Engineer: The target is the S4 domain containing protein YaaA, from Lactobacillaceae.

Target sequence: MAERVAIKTAYITLAQLLKMENLIASGGQAKAFLAEQEVELNGEPENRRGKKLYPGDQVVIHQETYQIEGMSAEDLAEEAEKQAILERFANRQQAAKKQAKKPNQSKPKAKSKKPTGPGSWN

Starting binder sequence: SLVKKKDRAGLRQFTDLIAGMRAWLREQRAILAGLGGRDPALAQTIRDTERELRTVERMFRRFVAKVRARVAAAQ

Analyst: Every structure and outcome here reflects a computed prediction of the interface, not a laboratory measurement.

Engineer: Is there any binding benefit from changing the binder with D48L and M59G?

Analyst: No predicted benefit, no harm, so the start remains the parent sequence. L48 rests against the target's R92, while G59 gives up methionine's contacts with target E78, E81 and K82. The binder shifts and picks up contacts elsewhere, which may offset that loss.

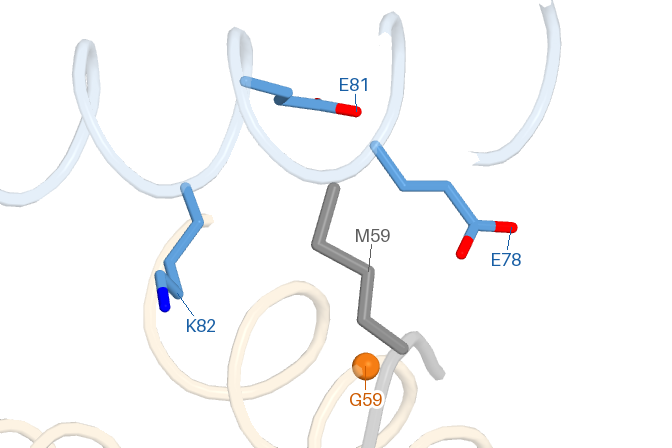
M59G beside target E78, E81 and K82, with the old side chain gray, the new one orange and target residues blue. The close-ups each come from a single predicted structure, whose polar contacts are dashed; the text follows the consensus of the predictions, so the two can differ.

Engineer: Would a variant with K4T, L17M and R62K bind less well than the parent sequence?

Analyst: No, it is predicted to bind about as well, and is not kept. M17 trades target F89 for K82 and L86, and T4 only grazes the target. K62 stays positive, preserving the salt bridge to target E78 and adding one to E74.

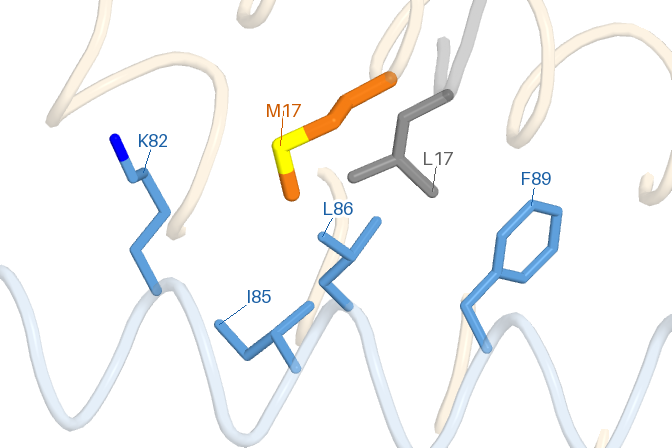
L17M with target K82, I85, L86 and F89.

Engineer: Is complex formation favoured or disfavoured by K5R with K6Q?

Analyst: Favoured in the prediction, and this becomes the parent sequence. Early in the binder's first helix, R5 forms a salt bridge with target E21 and a backbone hydrogen bond with E3. Q6 gives up lysine's salt bridges to those residues, but lies against target V5 and A6 and hydrogen bonds to the A6 backbone. The pair may suit this strand by sharing charge pairing and backbone bonding, though neither change is isolated.

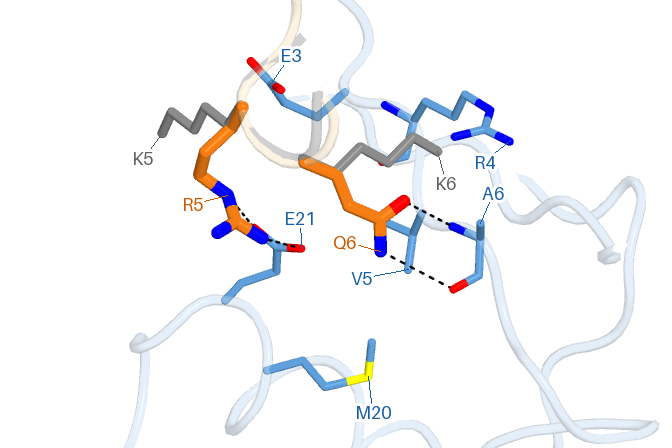
K5R and K6Q near target E3, V5, A6 and E21, with the old binder laid onto the new pose.

Engineer: Does binding gain anything from F14Y and M59L?

Analyst: Yes, a predicted benefit, and both carry forward. Y14 meets target K82 just as phenylalanine does. On the second helix, L59 covers target E78 as well as E81 and K82, so branched leucine may fit better against the hydrocarbon stems of these charged side chains.

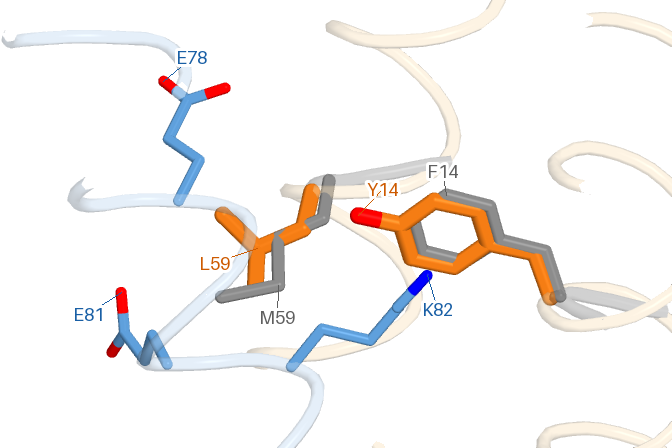
F14Y and M59L with target E78, E81 and K82.

Engineer: Would the R5Y and Q28H variant bind less well?

Analyst: Yes, less well by prediction, so it is dropped. Y5 touches target N22 but loses arginine's salt bridges to E21 and E64 and its backbone bond to E3. Position 28 only brushes target A96 either way, making the lost arginine the likelier cause.

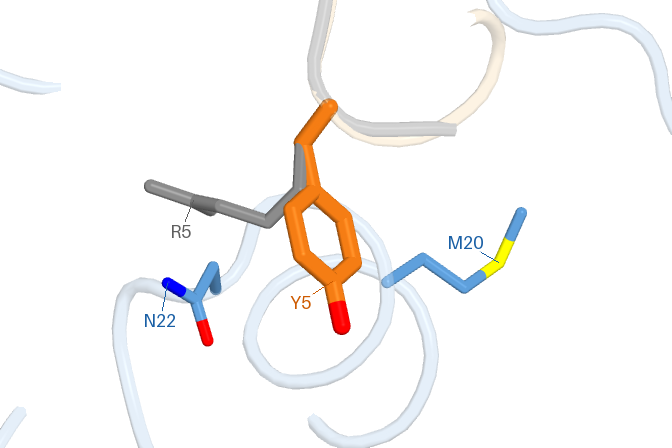
R5Y near target M20 and N22, with the old binder laid onto the new pose.

Engineer: Do K4S, L17M and I31D favour or disfavour the complex?

Analyst: They are predicted to favour it, and all three join the parent sequence. M17 adds target K82 to its L86 contact. In the binder's opening loop, S4 loses a hydrogen bond to the backbone of target A2, and position 31 makes no lasting contact before or after. These contacts don't readily explain the gain.

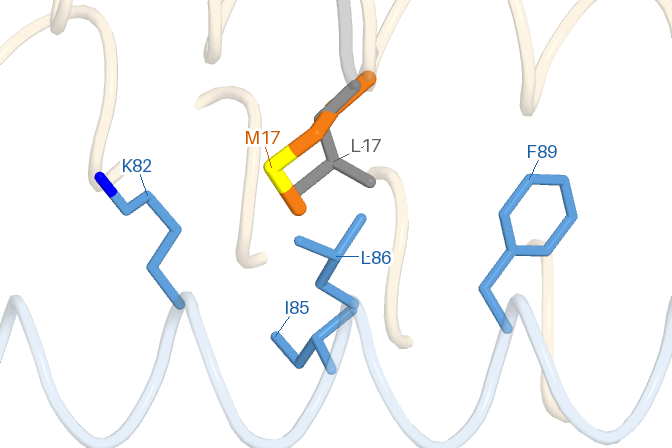
L17M among target K82, I85, L86 and F89.

Engineer: Any binding benefit from Y14F with D48E?

Analyst: Neither benefit nor harm is predicted, so the parent sequence stands. F14 still leans on target K82, and the longer E48 reaches R92 for a salt bridge. The tyrosine hydroxyl looks dispensable, which hints that M59L matters more in the earlier pairing.

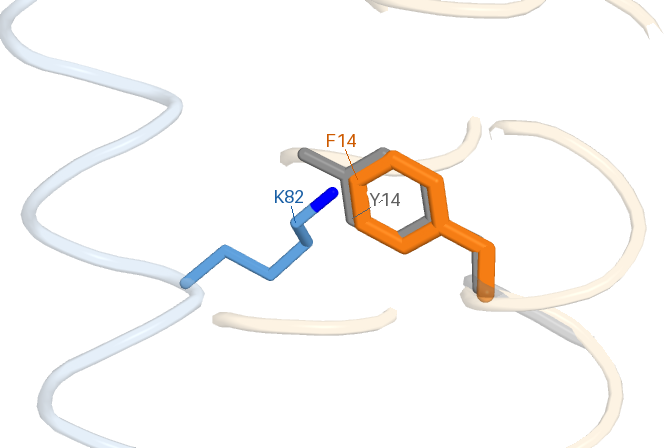
Y14F beside target K82.

Engineer: Would M17A with D48E weaken binding?

Analyst: No, expected binding is about the same, and neither is kept. A17 holds on to target L86 but loses K82, while E48 again pairs with R92. The binder's Q13 also moves against target L86, perhaps making up for the smaller side chain.

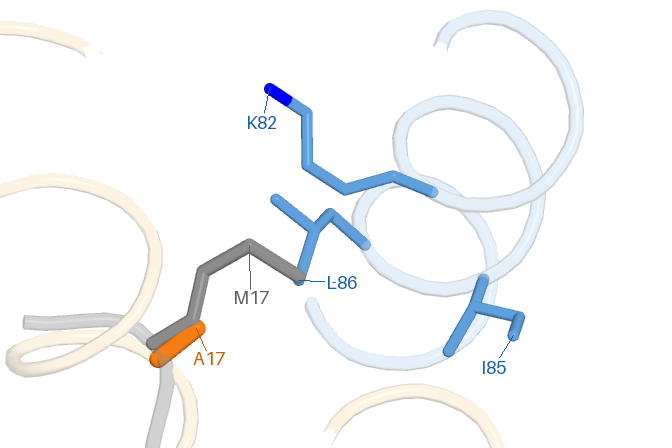
M17A with target K82, I85 and L86.

Engineer: Is complex formation favoured or disfavoured by Q13H and L59A?

Analyst: Disfavoured in the model, so both are discarded. H13 touches target K82 without glutamine's hydrogen bond. A59 loses target E78, E81 and K82, and the binder's R62 and K66 lose their salt bridges to target E74. Either change could be responsible, particularly as glycine at 59 is tolerated in the earlier, shifted pose.

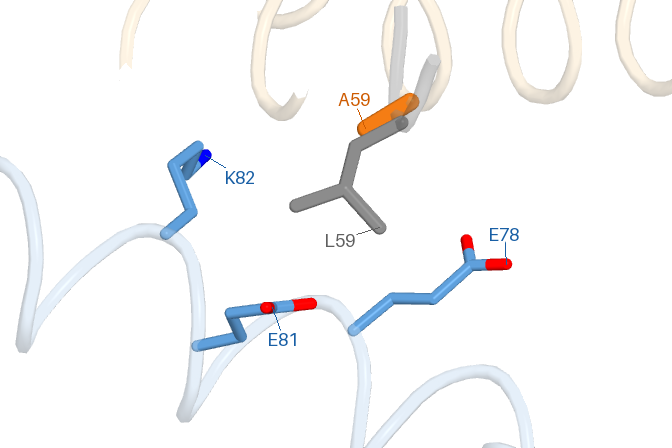
L59A with target E78, E81 and K82.

Engineer: Is there a benefit from E52D and T55R?

Analyst: None predicted, and no harm, so the parent sequence is unchanged. The shorter D52 retains the contact with target I85 and both salt bridges, to R88 and R92. R55 only skims target E81 and I85, where threonine sits closely, at no apparent cost.

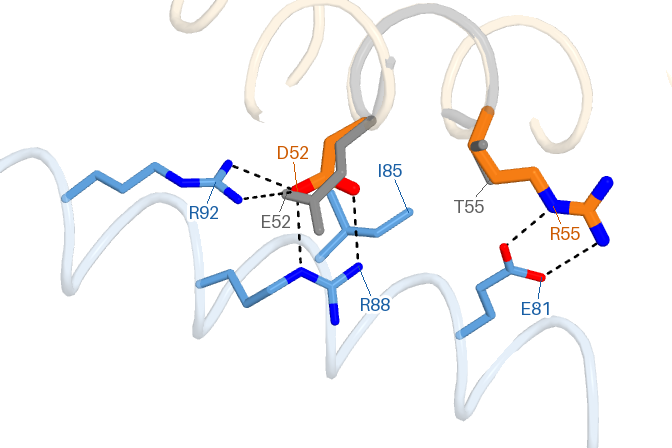
E52D and T55R with target E81, I85, R88 and R92.

Engineer: Would a W24F and E52D variant bind less well than the parent sequence?

Analyst: No, about as well in the prediction, and it is set aside. F24 covers target F89, R92 and Q93 as tryptophan does, and adds A96. D52 keeps its salt bridges, though the binder's T49 slips off target F89. A smaller aromatic ring seems sufficient at 24.

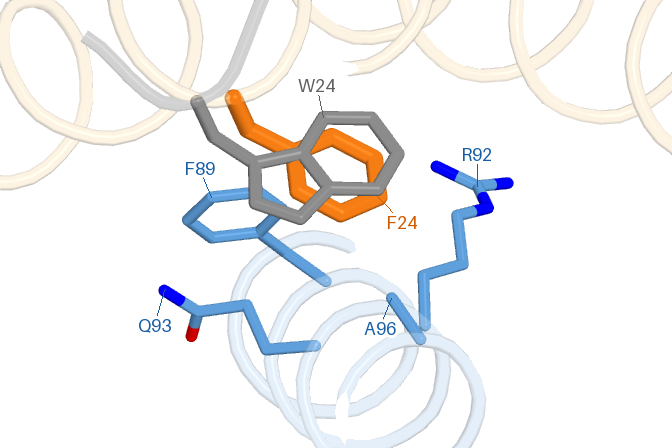
W24F with target F89, R92, Q93 and A96.

Engineer: Do Q13W, Y14E and R70Q favour or disfavour the complex?

Analyst: They disfavour it, as modelled, and none carries forward. W13 exchanges the hydrogen bond to target K82 for contacts with L86 and T116 through P118. E14 forms a salt bridge with target K82, and Q70 replaces a like-charge encounter with target R4 by a hydrogen bond. Those look attractive, but the binder's R5, M17 and R62 each lose an interaction. Bulk at 13 or the missing ring at 14 may unsettle the wider fit.

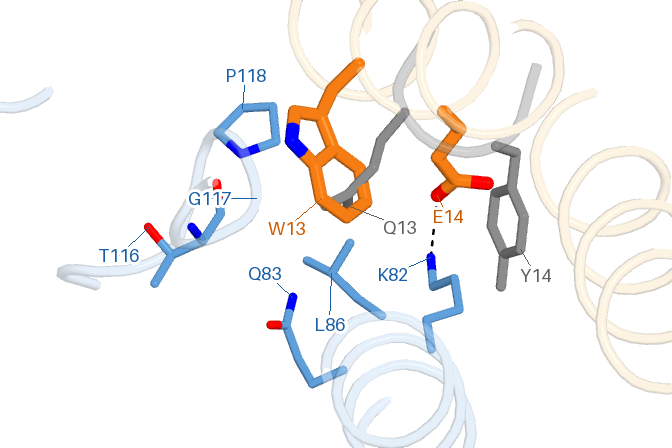
Q13W and Y14E with target K82, Q83, L86 and T116 through P118.

Engineer: Any binding benefit from G20R, D48E and E52D?

Analyst: No computed benefit or harm, so the parent sequence stays. R20 lies against target F89, which glycine hardly reaches. E48 pairs with target R92, and D52 still pairs with R88 and R92. Since that arginine already has an acidic partner, another may add little.

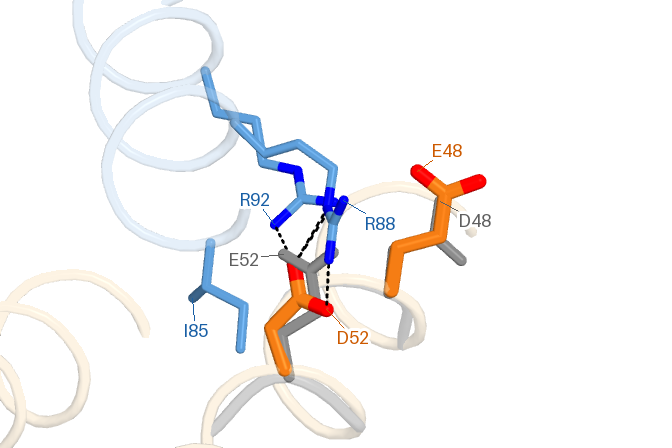
D48E and E52D with target I85, R88 and R92.

Engineer: Would the variant with M17L and E52D bind less well?

Analyst: No, predicted binding is similar, and it is not adopted. L17 keeps target L86 and swaps K82 for F89, while D52 preserves glutamate's contacts. Either length of acid appears to serve at 52.

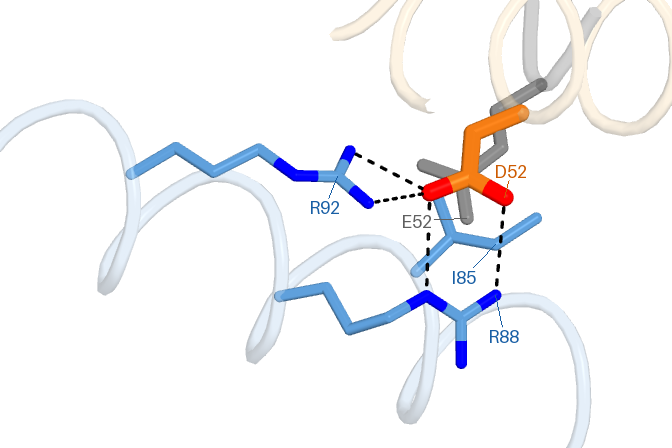
E52D with target I85, R88 and R92.

Engineer: Is complex formation favoured or disfavoured by M17L with R26A?

Analyst: Neither, as predicted formation is about the same, and the parent sequence holds. L17 again settles on target L86 and F89, and position 26 has no stable contact as arginine or alanine. Leucine's repeated tolerance argues against crediting M17 alone for the earlier gain.

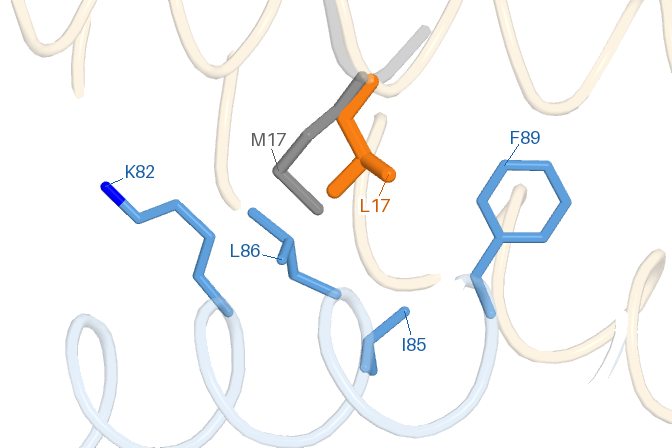
M17L with target K82, I85, L86 and F89.

Engineer: Does binding benefit from R5N and Q6F?

Analyst: Not at all. They are a large predicted liability and are rejected. N5 keeps the backbone bond to target E3 and hydrogen bonds to E21, but being neutral, it loses the salt bridges to E3, E21 and E64. F6 touches target A6 and M71, yet its ring cannot replace glutamine's hydrogen bond to the A6 backbone. Losing both polar anchors together plausibly explains the size of the drop.

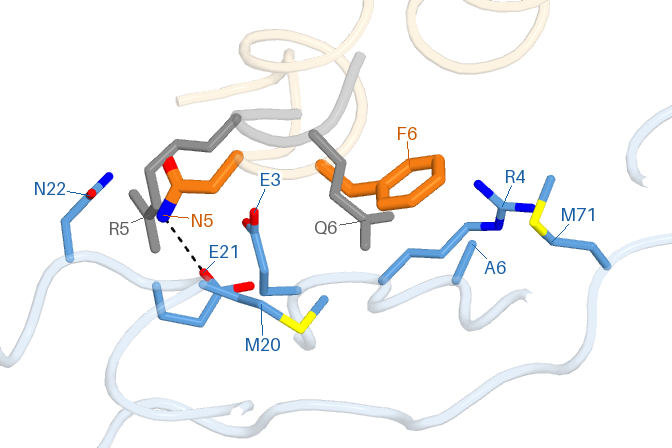
R5N and Q6F with target E3, A6, E21 and M71.

Engineer: Which design comes out best overall?

Analyst: The one carrying K4S, K5R, K6Q, F14Y, L17M, I31D and M59L. It is predicted to bind far better than the start, with a confidently modelled interface.

Final binder sequence: SLVSRQDRAGLRQYTDMIAGMRAWLREQRADLAGLGGRDPALAQTIRDTERELRTVERLFRRFVAKVRARVAAAQ

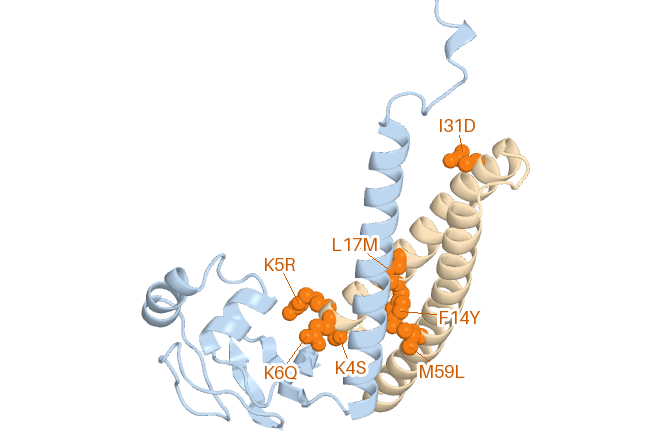
The whole final complex, with the target pale blue, the binder pale orange and side chains that differ from the start as orange spheres.

Engineer: What does this target want from a binder?

Analyst: The predictions favour arginine at binder position 5, facing target E3, E21 and E64, and glutamine at 6, bonding to the target's strand backbone. Along the target's helix, they favour binder Q13 and an aromatic ring at 14 against K82, and leucine at 59 across E78, E81 and K82. The target's hydrophobic I85, L86 and F89 are covered by the binder's methionine or leucine at 17, M21, V56 and an aromatic at 24. Complementary charges flank that patch, with an acid at binder 52 for target R88 and R92, and bases at 62 and 66 for target E74, D75 and E78.

The predictions argue against removing the charge at 5, especially along with the hydrogen bond at 6. They also disfavour a ring at 13 combined with either alanine at 59, or glutamate at 14 and glutamine at 70, although the individual shares remain unresolved. An extra salt bridge from position 48 brings no evident predicted gain.